# Reviewing a minibinder interface on a BLUF domain protein

This site posed a problem of mixed chemistry: a helical stretch carrying small and greasy side chains, bordered by charges of both signs. A binder had to cover the nonpolar surface without leaving buried polar groups unpaired. The target was a BLUF domain-containing protein from Caulobacteraceae, possibly just one domain of it, and the binder had 87 residues.

Target: MRTEVGGLEQLIYISVAKGRAESAMQMSDILDQARPNNARDGVTGALTAVNGRFLQIIEGPAARLDDLLARLAEDERHRDLEILERRQVLGRTFADWDMVSPRLMPAEVNKLAVLLDEDRRDLDAYAPVFLDALARQSAVLDDSRSPSSSLPEGGASRSDGAGGASK

Starting binder: GKRPVPPPSHLAPPNVVKIGDYAFVILGVEYDDKEDTYTVRYRAYQINKKKVEQLDDEEETLSPEAFEKFMARLERAAAEAEAAAAQ

Predicted complex (target, then binder):
């Protein structure tokens, strides 16, 4: 059970990426590292990049979030970490994801950028953008006809899952 | 000057290397000896539930350390996939 009464918190932070925050290369590295650590710690959340900055909503037991923030403060892939809001909650918003990075449409990226430019600090202003993108992305991918010849049969890689992402 | 650095053929088209929910193919590499940087052009794919979506081609300029780290990730994934296929 990922919901823990009396100790469940959510926070949203922003940081400045040291590399290209929007790159698939960097995001894949971060997600590979975050997911096994988050599964171990009962942490869930979503991560995206906006104009060279990481924007992340994470949720889980307060002590685990404290440990994660300490590791994030030393992560060399970003700097200038700032918590916008941290609060106690009764339930998770991203319960199905140890960490997910939704693919955002340009309009969704712009909406997040506007919120940041307006110095909005409340998590509830940001979370719906992530959730709408996740809902749209799931429906689109179910109908997608991707170039299957791009993946060698029998040569598909396994996820390594280890590394130093957002932790 | 800038010089091409041919990527290993097993990391270049038509070969695609899967790492987690992403897959990559190296389209080209260039080294700039004045800046001591590598510029990597690659194609990425996102894999969701048996569907593969091609993302935009990306270009990223990397320090030698970051370049080696990325290439090592791809080499490790390719070796693991090859070992699994031999089972």
């Amino acid at each position: 059970m990922r919901t823990e009464v009396g100790g469940l918190e959510q926070l949203i932070y922003i940081s400045v990426a040291k590399g290209r925050a929007e790159s698939a290369m960097q995001m894949s590295d971060i997600l590979d590292q975050a997911r096994p650590n988050n599964a171990r710690d009962g942490v869930t959340g979503a991560l995206t990049a906006v104009n060279g900055r990481f924007l992340q909503i994470i949720e889980g037991p307060a002590a685990r979030l404290d440990d994660l923030l300490a590791r994030l403060a030393e992560d060399e892939r970003h700097r200038d970490l700032e918590i916008l809001e941290r609060r106690q909650v009764l339930g998770r918003t991203f319960a199905d994801w140890d960490m997910v990075s939704p693919r955002l449409m340009p309009a969704e990226v712009n909406k997040l950028a506007v919120l940041l430019d307006e110095d909005r600090r409340d998590l509830d202003a940001y979370a719906p953008v992530f959730l709408d993108a996740l809902a749209r992305q799931s429906a689109v991918l179910d109908d997608s006809r991707s170039p299957s010849s791009s993946l060698p049969e029998g040569g598909a890689s396994r996820s390594d899952g280890a590394g130093g992402a957002s932790k | 000057g800038k010089r091409p650095v041919p990527p290993p053929s097993h990391l270049a088209p038509p070969n695609v290397v899967k790492i987690g929910d992403y897959a990559f193919v190296i389209l080209g590499v260039e080294y700039d000896d004045k800046e001591d940087t590598y510029t990597v052009r690659y194609r990425a794919y996102q894999i969701n539930k048996k569907k593969v979506e091609q993302l935009d081609d990306e270009e990223e300029t990397l320090s030698p350390e970051a370049f080696e780290k990325f290439m090592a990730r791809l080499e490790r994934a390719a070796a693991e996939a090859e070992a699994a296929a031999a089972q």

All structures and binding changes here came from computation, not experiment. Each mutant was compared with the parent, the best design up to that point. Edited residues belong to the binder, and the partners they touched belong to the target.

## The sheet facing the target's Ala24 and Met25

A44Q enlarged an alanine on strand 4 that only grazed the target's Ala24. Predicted binding was severely impaired. The mutant had no reliable pose, perhaps because glutamine needed more room than this spot offered.

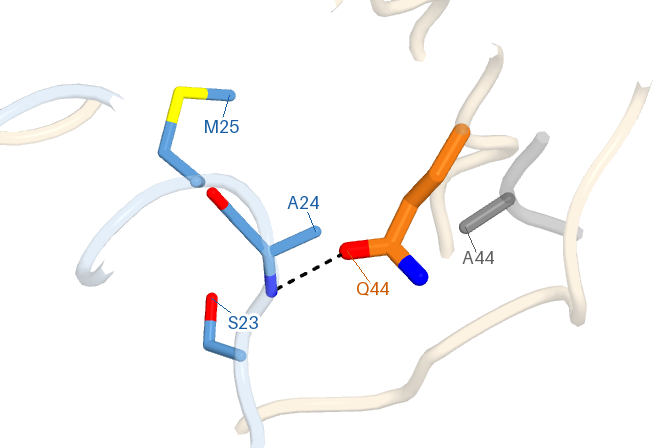
A44Q beside Ser23, Ala24 and Met25, with the old side chain gray, the new one orange and target residues blue. The close-ups each come from a single predicted structure, whose polar contacts are dashed; the discussion ignores those that don't recur across predictions.

F24H replaced a strand 3 phenylalanine that lay against Ala24, Met25 and Ser28. With this edit, the binder was predicted to bind far less tightly. No convincing complex emerged, suggesting that a smaller, more polar ring suited this patch poorly.

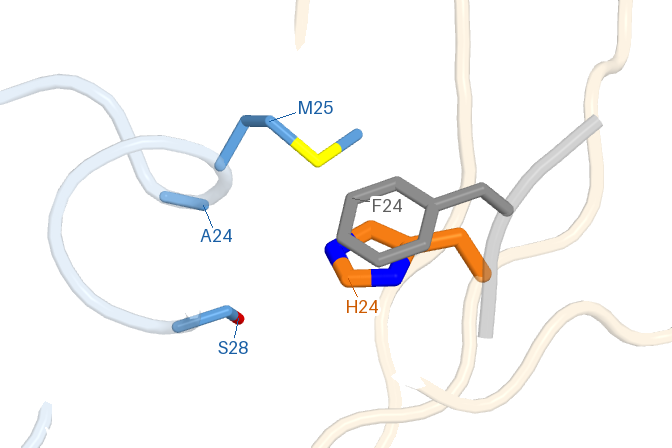
F24H with the target's Ala24, Met25 and Ser28.

F24Y/E58H added a hydroxyl to that same phenylalanine and replaced Glu58, which touched Ser23 and Ala24 and hydrogen-bonded to the latter's backbone. In the model, this mutant looked like a large step backward. Its placement was uncertain. A crowded hydroxyl or a lost hydrogen bond could have been responsible, but the edits were not separated.

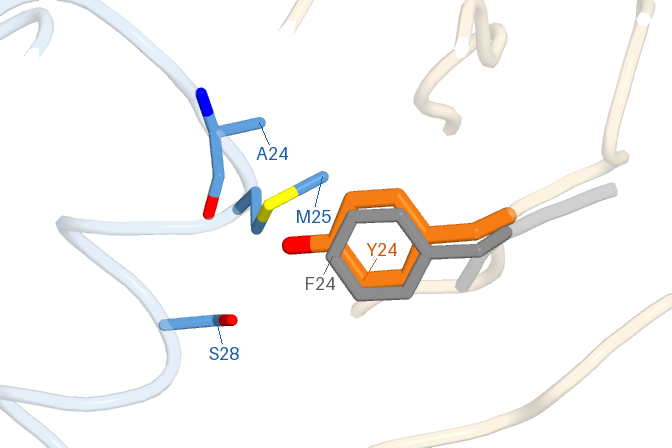
F24Y, laid onto the parent's pose, near the target's Ala24, Met25 and Ser28.

## The binder's helix and the charged rim

A78L changed a helix residue with no lasting target contact. Once it was made, the computed interaction stayed about as strong, and the parent was retained. Leucine found no steady partner either, so its bulk apparently added nothing. The pose moved, and the binder's Lys51 and Glu60 lost their packing against Leu141 and Arg20, respectively.

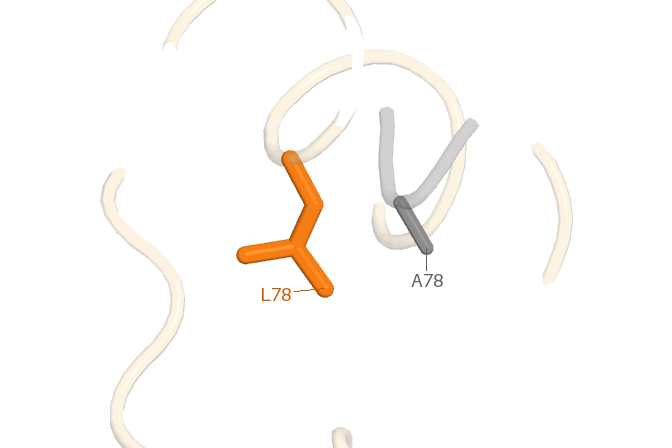
A78L, with no target residue near enough to be drawn.

D21L replaced a loop aspartate that rested against the target's Arg35 and formed a salt bridge with it. The predicted binding outlook was positive, and this mutant became the parent. Leucine still lay against Arg35 in a shifted pose. Exposed salt bridges often gain little over contact with water, so covering arginine's hydrocarbon stem may have been worth more.

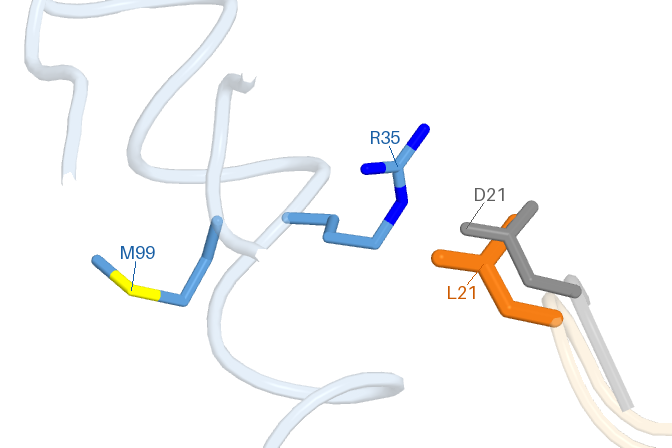
D21L near the target's Arg35 and Met99.

E58D shortened the strand 6 glutamate that touched Ser23 and hydrogen-bonded to the Ala24 backbone. Modelled binding improved, and the edit was carried forward alongside D21L. Aspartate formed a salt bridge with Arg20, while the binder's Val40 came to rest on Met25. The shorter acid probably allowed a better seating of the sheet.

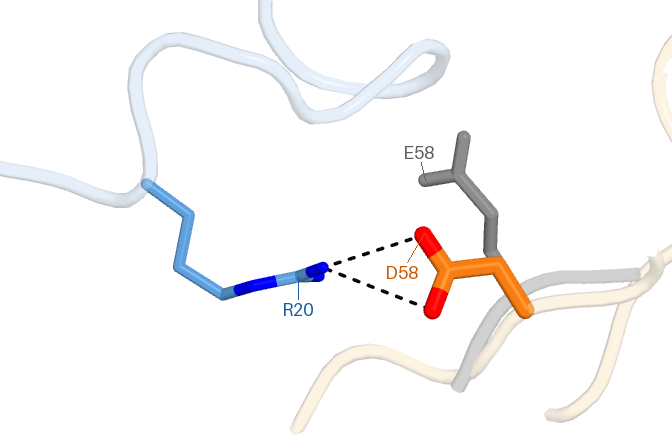
E58D and the target's Arg20, with the old binder laid onto the new pose.

## Packing around the target's Met25 and Arg35

F70K put a charge in place of a helix phenylalanine that contacted Met25. The binder was then expected to hold the target much less tightly. Lysine still touched Met25 and paired with Asp29, but the pose changed: the binder's Val40 and Leu62 left Met25, and its Glu60 lost a salt bridge to Arg20. The new ion pair seemed a poor trade for a disrupted hydrophobic cluster.

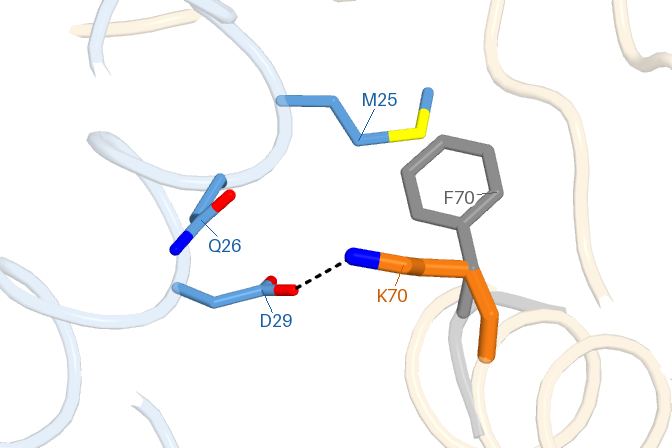
F70K near the target's Met25, Gln26 and Asp29, with the old binder laid onto the new pose.

L21M revisited the loop leucine, which by now touched both Arg35 and Val100. This mutant looked like a step backward in the prediction. The binder shifted, and methionine kept only the Arg35 contact. Leucine's branched shape may have mattered as well as its hydrophobicity.

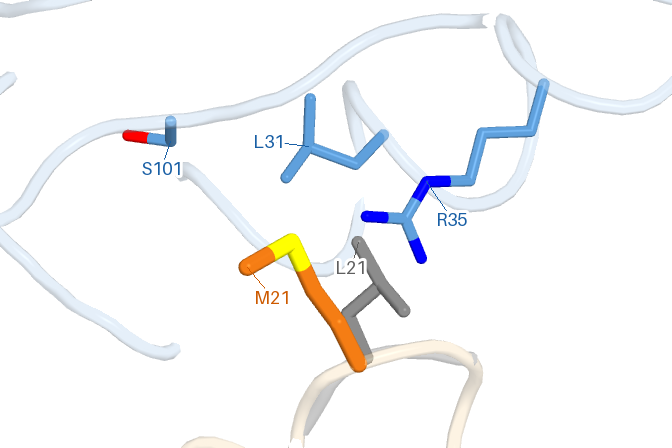
L21M near the target's Leu31, Arg35 and Ser101, with the old binder laid onto the new pose.

Y42E replaced a strand 4 tyrosine that both pressed against Met25 and hydrogen-bonded to its backbone. The computed interaction was badly undermined. No dependable pose remained, plausibly because glutamate removed the ring and its hydroxyl while putting a charge beside a greasy side chain.

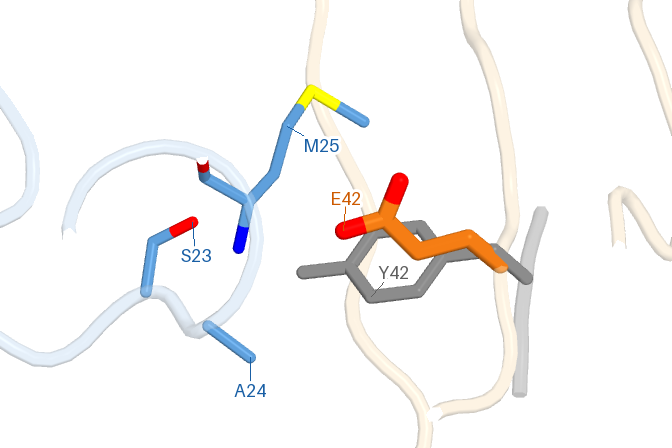
Y42E, laid onto the parent's pose, beside the target's Ser23, Ala24 and Met25.

L62M exchanged another Met25 neighbour, on strand 6, for a similarly nonpolar residue. The modelled outlook was negative. Methionine maintained the contact, but the pose moved and the binder's Arg73 lost its hydrogen bond to the Ser28 backbone. Even a conservative change here seemed able to disturb the surrounding fit.

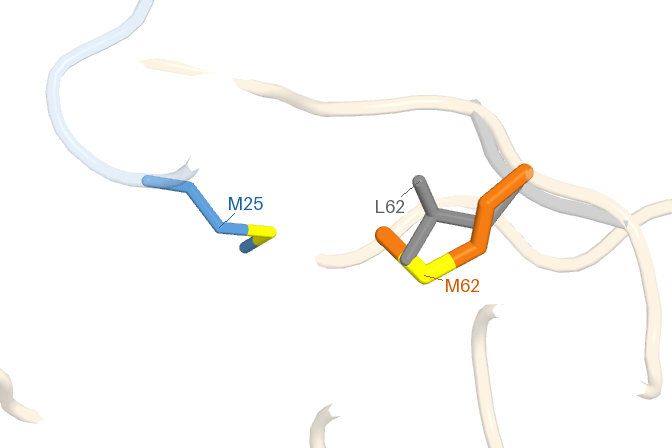
L62M against the target's Met25, with the old binder laid onto the new pose.

## The strands facing the target's Arg103, Ala24 and Gln137

E53P replaced a strand 5 glutamate that formed a salt bridge with Arg103 and a hydrogen bond with Gln137. Predicted binding was impaired. In the altered pose, proline made neither interaction and merely brushed Leu141. Lacking a backbone NH, it may also have unsettled the strand.

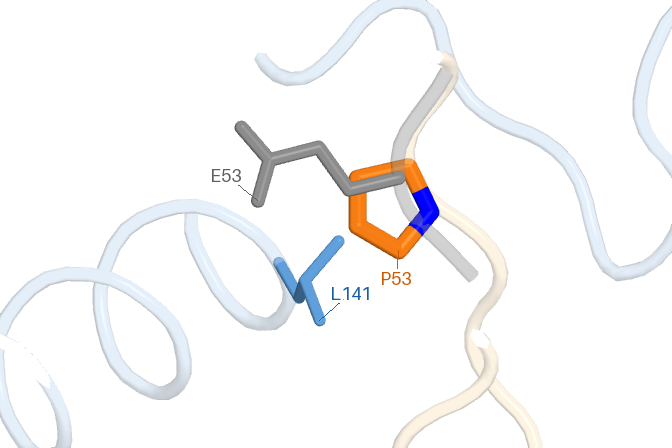
E53P near the target's Leu141, with the old binder laid onto the new pose.

I19G/E53R reversed that glutamate's charge and removed the strand 2 isoleucine side chain that leaned on Asp32. With both edits, the binder appeared to bind less tightly in the model. Glycine scarcely reached Arg35, the new arginine sat close to the like-charged Arg103, and the binder's Gln46 lost its hydrogen bond to Gln137 as the pose moved. Repulsion was a plausible cause, though lost packing could also have contributed.

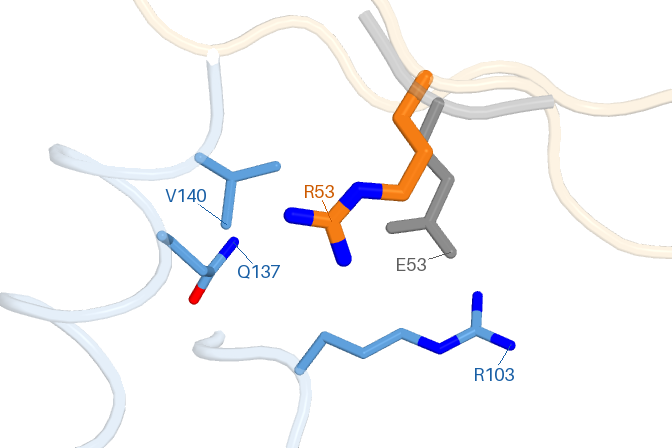
E53R near the target's Arg103, Gln137 and Val140, with the old binder laid onto the new pose.

Y22M replaced a strand 3 tyrosine that covered Ala24, Met27 and Ser28. Computationally, this mutant looked like a major setback. It could not be placed with confidence, and a flexible chain was probably no substitute for a broad ring across the target's helix.

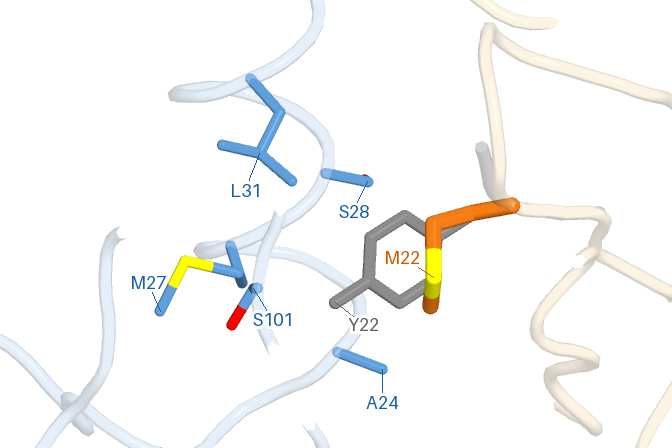
Y22M, laid onto the parent's pose, among the target's Ala24, Met27, Ser28, Leu31 and Ser101.

Q46F/L55Y introduced two aromatics. Gln46 had hydrogen-bonded to Gln137 and the Ser101 backbone, and Leu55 had rested on Arg103. Once these edits were made, the predicted interaction weakened. The binder repositioned, with phenylalanine just skimming Arg103 and tyrosine lying against Arg158 instead. The rings apparently failed to make up for the lost contacts, although neither edit could be blamed alone.

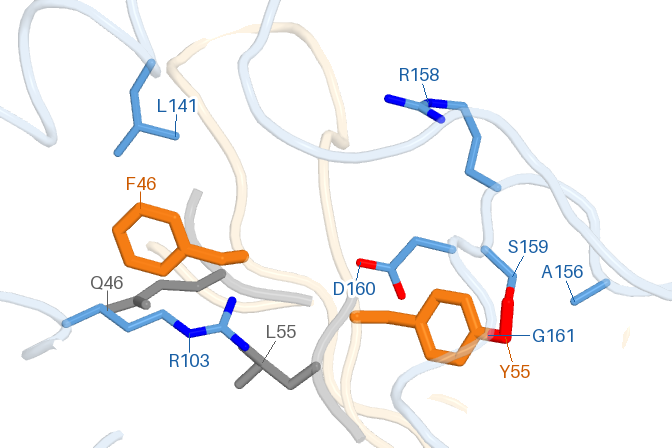
Q46F/L55Y with nearby target residues including Arg103, Leu141 and Arg158, the old binder laid onto the new pose.

N48L/K51V made two polar residues hydrophobic. Asn48 had only glancing contact with Trp97, Leu134, Gln137 and Ser138, as did Lys51 with Arg136 and Gln137. The computed outlook was positive, and both edits were kept. In the adjusted pose, leucine settled against Trp97 and Gln137, valine against Ser138, and the binder's Lys49 against Trp97 and Ser138. Together, the edits probably turned a loose edge into a packed one.

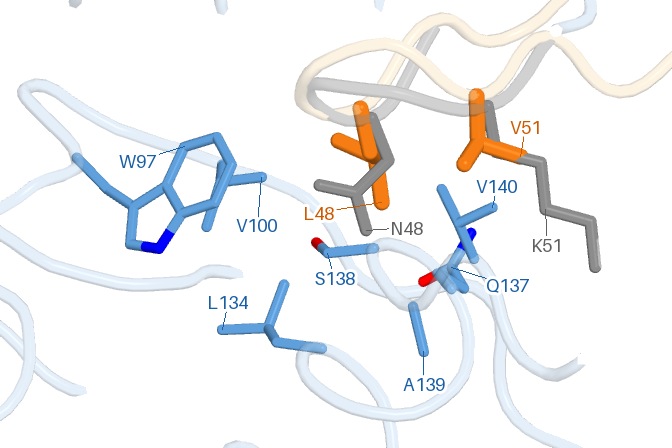
N48L/K51V near the target's Trp97, Leu134, Gln137 and Ser138, with the old binder laid onto the new pose.

## What this target wanted from a binder

The best design carried D21L/N48L/K51V/E58D. It was predicted to bind far better than the start, with a confidently modelled interface.

Final binder: GKRPVPPPSHLAPPNVVKIGLYAFVILGVEYDDKEDTYTVRYRAYQILKKVVEQLDDDEETLSPEAFEKFMARLERAAAEAEAAAAQ

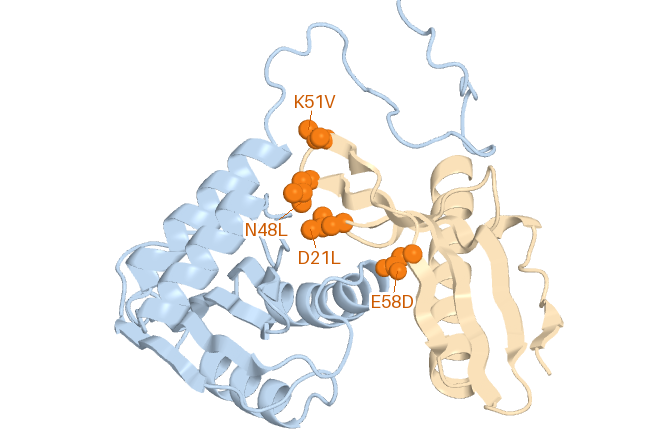
The final complex, with the target pale blue, the binder pale orange and side chains that differ from the start as orange spheres.

The predictions favored a close-fitting aromatic centre. The binder's Tyr22, Phe24 and Tyr42 covered the target's helix from Ala24 to Ser28, while its Val40, Leu62 and Phe70 helped enclose Met25. Binder position 44 did better small. At the edges, branched hydrophobics were preferred: leucine at 21 against Arg35 and Val100, and leucine at 48 with valine at 51 near Trp97 and Ser138.

The favored design also matched the target's polar border. Its Asp58 and Glu60 paired with Arg20, Glu53 with Arg103, Lys49 with Asp96, and Arg73 with Asp29 and Asp32, while Gln46 hydrogen-bonded to Ser101 and Gln137. The modelling argued against replacing the central rings, adding charge at binder positions 42 or 70, swapping leucine for methionine at 21 or 62, and giving up the acid at 53.